User: The target is a STAS domain-containing protein from Salinivibrio.

Target sequence: MVIALGESLDISQVQQVKAEWEAKKTDNQTYVIDASQLGRVDGAGLQLLLGLVLSCDDLQWQNVPDCLHTSAQHAGMTTLLKLNT

Starting nanobody, numbered sequentially like the target: QVQLQESGGGLVQPGGSLRLSCAASGFTISNSGMSWVRQAPEKGLEWVSTIFPLYGLTYYKDSVKGRFTVSRDNAKNTLYLQMNSLKPEDAAQYYCARITYGPYGTLRSLFALRGQGTQVTVSS

Expert: Every structure and binding outcome here is a computational prediction, not a measurement.

User: The binder's Gly105, in CDR3, only grazes target Thr79. If Gly105Arg were the only difference from the start, would binding remain the same?

Expert: No, it is predicted to increase greatly, and this candidate becomes the working design. Arg105 rests against target Leu80. Binder Thr106 and Leu107 gain contacts with target Thr79 and Val53 respectively, while binder Ile99 leaves target Leu50. Replacing a flexible glycine may settle the whole loop into a better fit.

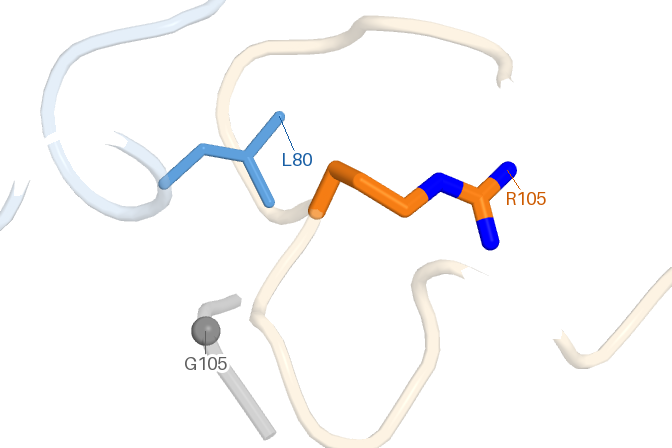
Gly105Arg near target Leu80, with the old binder laid onto the new pose, the old side chain gray, the new one orange and target residues blue. Each close-up shows one of several predicted models, with close polar atoms joined by dashes; some don't hold up in repeat predictions, and the text doesn't count them.

User: In the same loop, Pro103 brushes target Gly76 and Thr79. Is Pro103Thr tolerated without loss of affinity?

Expert: No, much of the predicted affinity is lost. Thr103 finds no lasting contact, and binder Leu107 comes away from target Val53. Proline's rigid ring probably helps by shaping the loop.

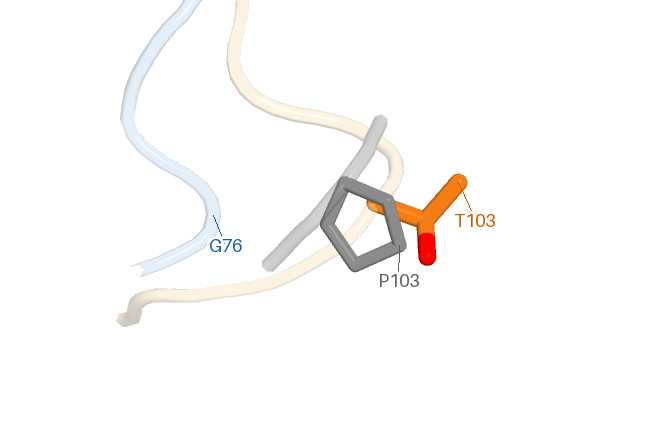
Pro103Thr beside target Gly76.

User: Tyr101 in CDR3 lies against target Leu50, Gly76, Met77 and Leu80. Does Tyr101Gly favour binding or disfavour it?

Expert: It strongly disfavours it in the prediction. Gly101 just reaches target Ala75, binder Tyr104 replaces Arg105 against target Leu80, and binder Tyr55 and Leu57 lose target Val14. Removing the ring likely leaves a hydrophobic patch poorly covered.

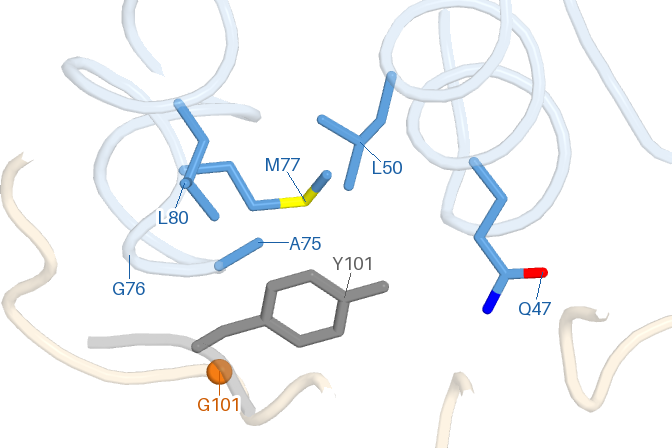
Tyr101Gly with target Leu50, Ala75, Gly76, Met77 and Leu80.

User: Binder Arg105 sits on target Leu80. I need a binder at least as good as the working design. Does Arg105Asp clear that bar?

Expert: Yes, its predicted binding roughly matches, though without a gain Arg105 stays. Asp105 lightly touches target Thr79. Binder Ser109 gains target Leu80 and binder Leu110 gains target Leu54, while binder Tyr59, Thr106 and Leu107 lose target Leu48, Thr79 and Val53 respectively. Since the opposite charge serves about as well, a positive charge seems unnecessary here.

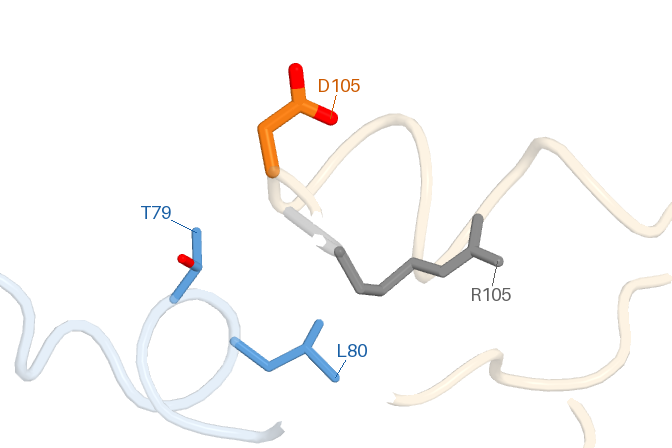
Arg105Asp near target Thr79 and Leu80.

User: Consider Leu107Gly, at a CDR3 residue that contacts target Val53. Does it raise, lower, or preserve binding?

Expert: It lowers modelled binding sharply. Gly107 has no stable contact, binder Thr106 leaves target Thr79, and the backbone hydrogen bond between binder Gly102 and target Gly76 disappears. The leucine may be a hydrophobic anchor that holds its neighbours in place.

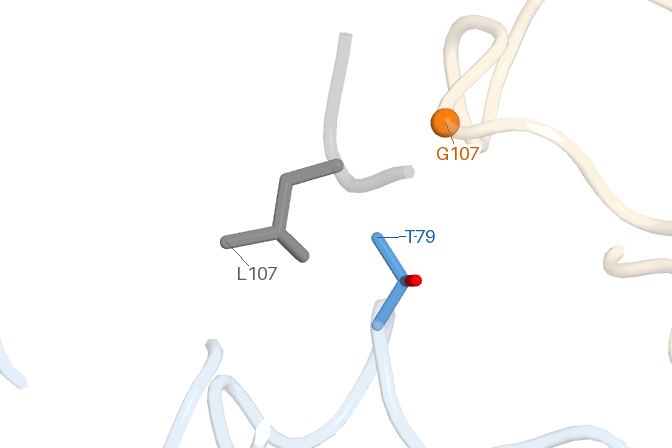
Leu107Gly near target Thr79, with the old binder overlaid on the new pose.

User: If Arg105Tyr were the only change, replacing the arginine that leans on target Leu80, would binding remain the same?

Expert: No, it is expected to decrease. Tyr105 only skims target Thr79 and Leu80. Binder Thr50 picks up target Leu54, but binder Tyr55 loses its packing against target Val14 and Gln15. A bulky ring may fit this spot less well than either charged residue.

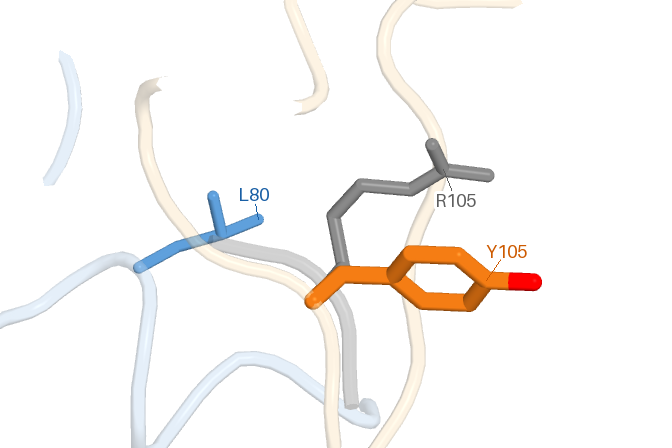
Arg105Tyr beside target Leu80.

User: Leu110 in CDR3 also touches target Leu80. Is Leu110Ile tolerated without loss of affinity?

Expert: No, computed affinity drops. Ile110 still meets target Leu80, but binder Arg105 shifts from there to target Thr79, and binder Thr106 and Leu107 lose target Thr79 and Val53. Isoleucine branches closer to the backbone, which could nudge the loop out of position despite its similar chemistry.

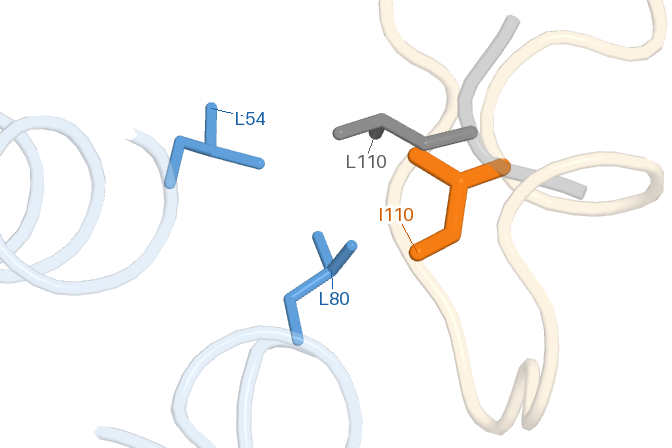
Leu110Ile with target Leu54 and Leu80.

User: Phe52 in CDR2 lies across target Gln47, Leu50 and Gly51. Does Phe52Val favour binding or disfavour it?

Expert: It heavily disfavours predicted binding. The candidate cannot be placed reliably on the target, so its new contacts are unknown. A glycine leaves a shallow hollow on a helix, and the ring plausibly covers the one at target Gly51 in a way valine cannot.

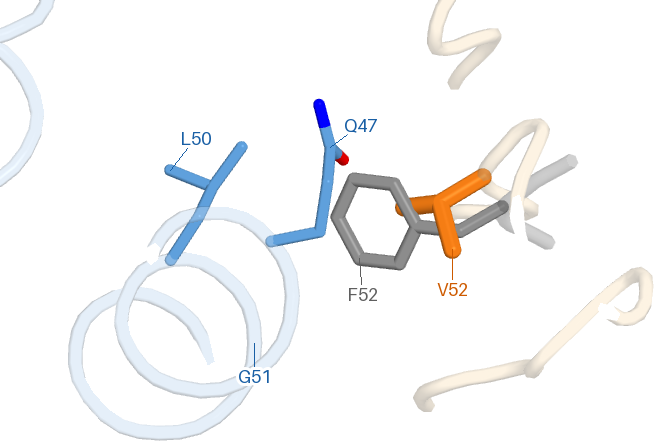
Phe52Val with target Gln47, Leu50 and Gly51.

User: Thr58 in CDR2 hydrogen-bonds through its backbone to target Lys18. Does Thr58Glu at least match the working design?

Expert: Yes, and it surpasses it in predicted binding, so the working design now carries Glu58 along with Arg105. The backbone bond persists, and binder Thr50 gains target Leu54. The binder's own Leu54 moves from target Ala44 to Val14, and binder Tyr55 trades packing on target Ile11 and Val14 for a backbone hydrogen bond to target Gln15. The negative charge might suit the nearby lysine, but no salt bridge appears, so the cause is uncertain.

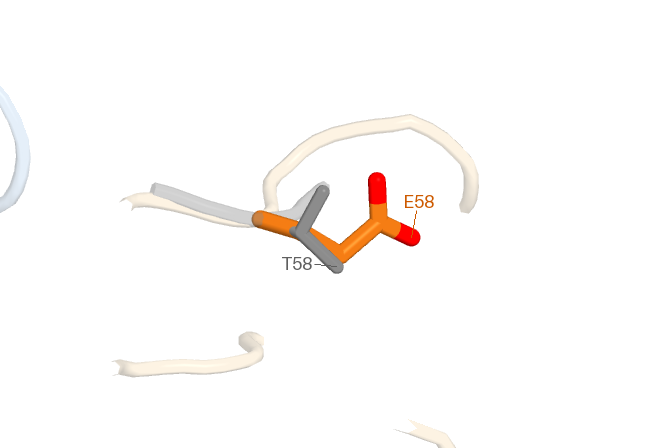
Thr58Glu, with no target residue close enough to be drawn.

User: Consider Tyr101Gly in this background, where the tyrosine covers target Leu50, Met77 and Leu80. Does it raise, lower, or preserve binding?

Expert: It again lowers predicted binding greatly. Gly101 holds no steady contact, binder Leu54 loses target Val14, and binder Asp62 ends up near the like-charged target Asp27. Glu58 apparently cannot make up for the missing ring.

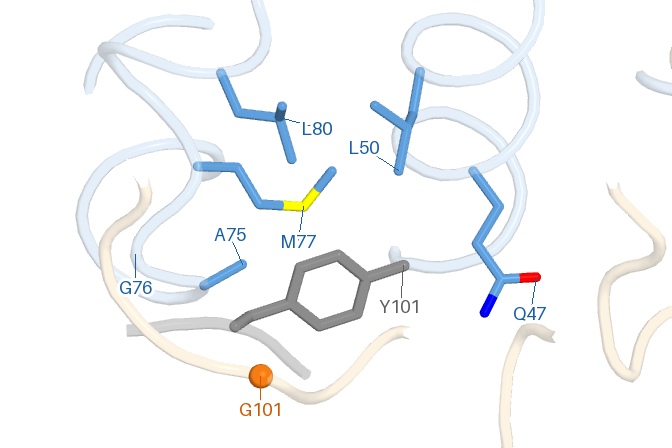
Tyr101Gly with target Gln47, Leu50, Met77 and Leu80.

User: Gly102 in CDR3 shares a backbone hydrogen bond with target Gly76. If Gly102Ser were the only difference, would binding remain the same?

Expert: Yes, it is predicted to stay about the same, and the working design keeps glycine. Ser102 makes only glancing contact with target Gly76, which suggests that this hydrogen bond is dispensable.

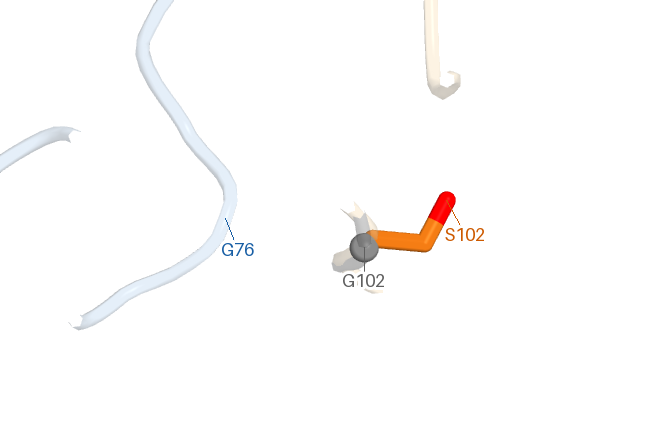
Gly102Ser beside target Gly76.

User: Tyr55 in CDR2 bonds through its backbone to target Gln15. Is Tyr55His tolerated without loss of affinity?

Expert: Yes, with modelled affinity essentially unchanged, so Tyr55 stays. His55 makes the same hydrogen bond, and binder Leu57 gains target Val14. A bond made by the backbone presumably survives with either ring attached.

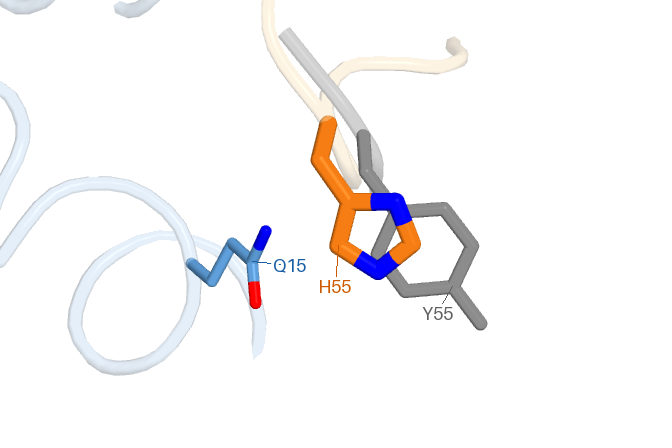
Tyr55His beside target Gln15.

User: Tyr59 in CDR2 rests on target Lys18 and Gly51 and hydrogen-bonds to the backbone of target Leu48. Does Tyr59Arg favour binding or disfavour it?

Expert: The swap is predicted to disfavour it severely, and no trustworthy bound arrangement emerges. Tyrosine seems to bridge two helical stretches using both its ring and its hydroxyl. Arginine would give up that fit and bring a positive charge near target Lys18.

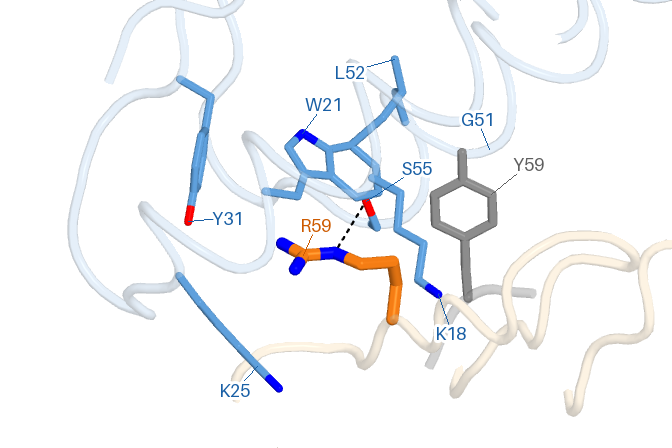
Tyr59Arg among target Lys18, Trp21, Lys25, Gly51 and Leu52.

User: Tyr101Ile replaces the binder's ring over target Leu50, Met77 and Leu80. I need binding at least as good as the working design's. Does this candidate clear that bar?

Expert: No, its predicted binding falls far short. Ile101 settles against target Gly76 instead, and binder Gly102 loses its backbone bond to that residue. Hydrophobicity alone seems insufficient: the patch probably needs the reach and broad face that both isoleucine and glycine lack.

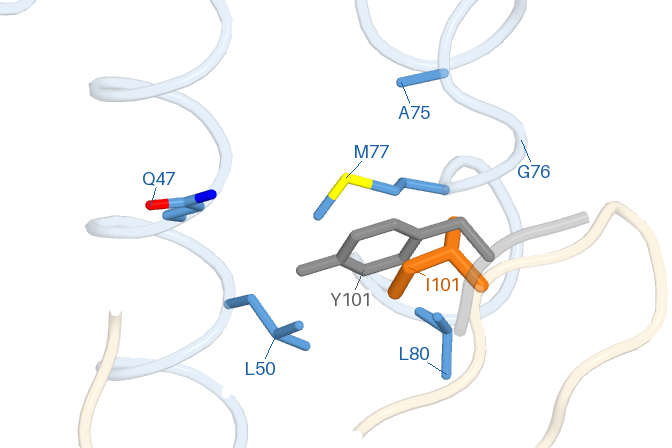
Tyr101Ile with target Leu50, Gly76, Met77 and Leu80.

User: Consider Arg105Gly, which returns the residue touching target Leu80 to its starting identity. Does it raise, lower, or preserve binding?

Expert: It lowers computed binding steeply. Gly105 makes only faint contact with target Gly76 and Thr79. The other contacts hold, so the loss may reflect the missing side chain and a more flexible backbone, even with Glu58 present.

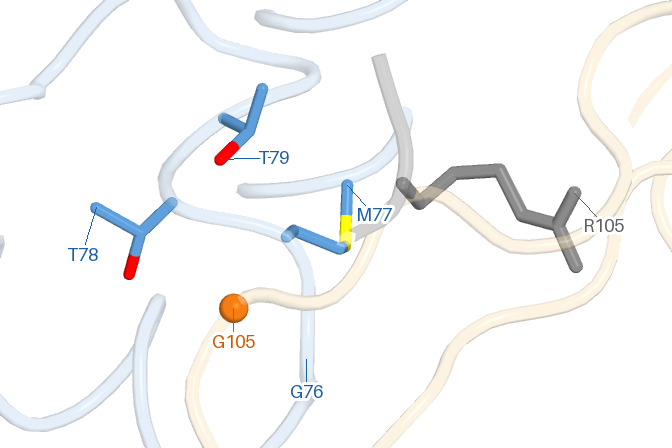
Arg105Gly near target Gly76, Met77, Thr78 and Thr79, with the old binder overlaid on the new pose.

User: The binder's Leu54, in CDR2, contacts target Ile11 and Val14. If Leu54Met were the only difference, would binding remain the same?

Expert: Yes, roughly, according to the prediction, and leucine is retained. Met54 touches target Ile11 and Ala44. Binder Tyr55 gains packing on target Gln15 and binder Leu57 on target Val14 and Gln47, while binder Thr50 leaves target Leu54. This patch seems to accommodate either hydrophobic side chain.

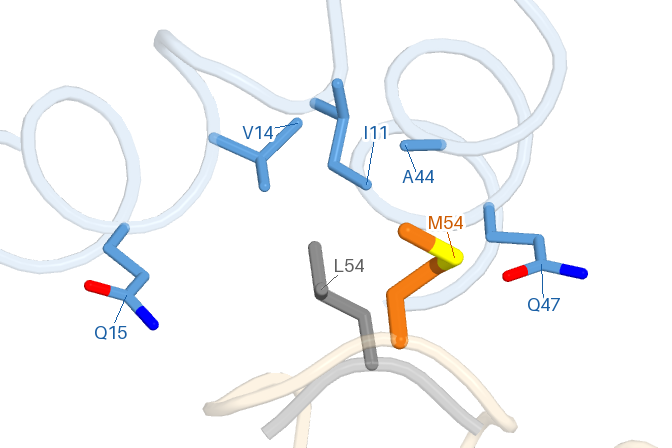
Leu54Met with target Ile11, Val14, Gln15, Ala44 and Gln47.

User: Binder Leu110 still sits against target Leu80. Is Leu110Phe tolerated without loss of affinity?

Expert: No, predicted affinity falls a long way, even though Phe110 reaches both target Leu54 and Leu80 and binder Pro103 gains a backbone hydrogen bond to target Thr79. Binder Leu54 slides from target Val14 to Ala44, and binder Leu57 loses target Leu48. One like-charge pairing also replaces another, as binder Lys65 leaves target Lys25 and binder Asp62 nears target Asp27. Such widespread changes hint that the larger ring shifts the whole binder. Together with the isoleucine result, this suggests that leucine's shape matters.

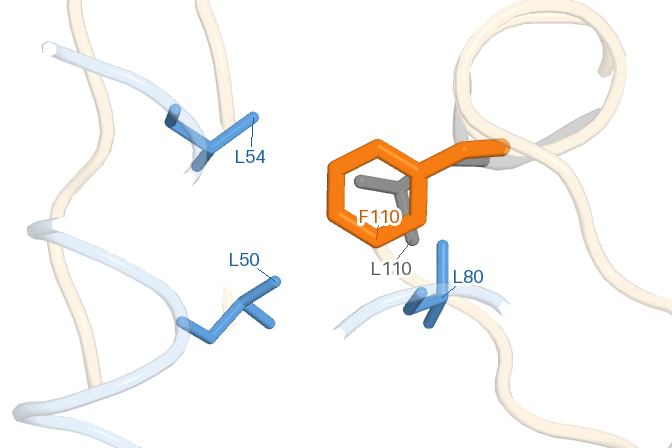
Leu110Phe with target Leu50, Leu54 and Leu80.

User: Pro53 in CDR2 just brushes target Gln47. Does Pro53Tyr favour binding or disfavour it?

Expert: It disfavours it in the model. Tyr53 still only grazes target Gln47. Binder Leu57 takes over from binder Leu54 at target Val14, and binder Thr50 loses target Leu54. The proline probably supports the loop's shape, and the larger side chain adds little in return.

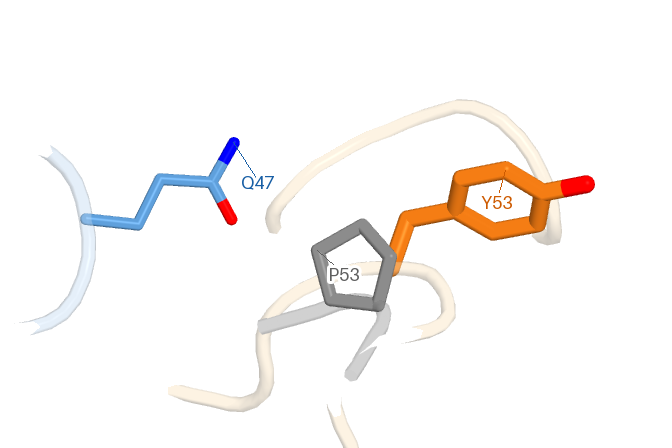
Pro53Tyr beside target Gln47.

User: Which design is best overall?

Expert: The working design with Gly105Arg and Thr58Glu. It is predicted to bind far better than the start, with moderate confidence in its modelled interface.

Final sequence: QVQLQESGGGLVQPGGSLRLSCAASGFTISNSGMSWVRQAPEKGLEWVSTIFPLYGLEYYKDSVKGRFTVSRDNAKNTLYLQMNSLKPEDAAQYYCARITYGPYRTLRSLFALRGQGTQVTVSS

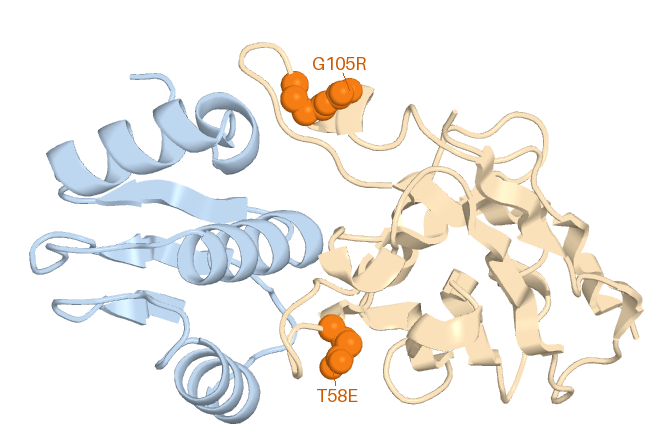
The whole final complex, with the target pale blue, the binder pale orange and the side chains that differ from the start as orange spheres.

User: What does this target want from a binder?

Expert: The predictions favour aromatic side chains over its largely helical surface: binder Phe52 on target Gln47, Leu50 and Gly51, binder Tyr59 between target Lys18 and Gly51, and binder Tyr101 over target Leu50, Met77 and Leu80. Leucines at binder positions 107 and 110 extend that cover around target Val53 and Leu80. In the framework, which no swap probes, Trp47 lies against target Leu54 and Ser55, and Asp62 and Lys65 form salt bridges with target Lys25 and Glu22.

Within the binder's loops, the predictions favour prolines at 53 and 103, glutamate over threonine at 58, and arginine or aspartate over tyrosine and especially glycine at 105. They leave room for methionine at 54, histidine at 55 or serine at 102. They argue against replacing the three central aromatics with non-aromatic residues, stripping the side chain from 107, or putting isoleucine or phenylalanine at 110, even when the new residue touches more of the target.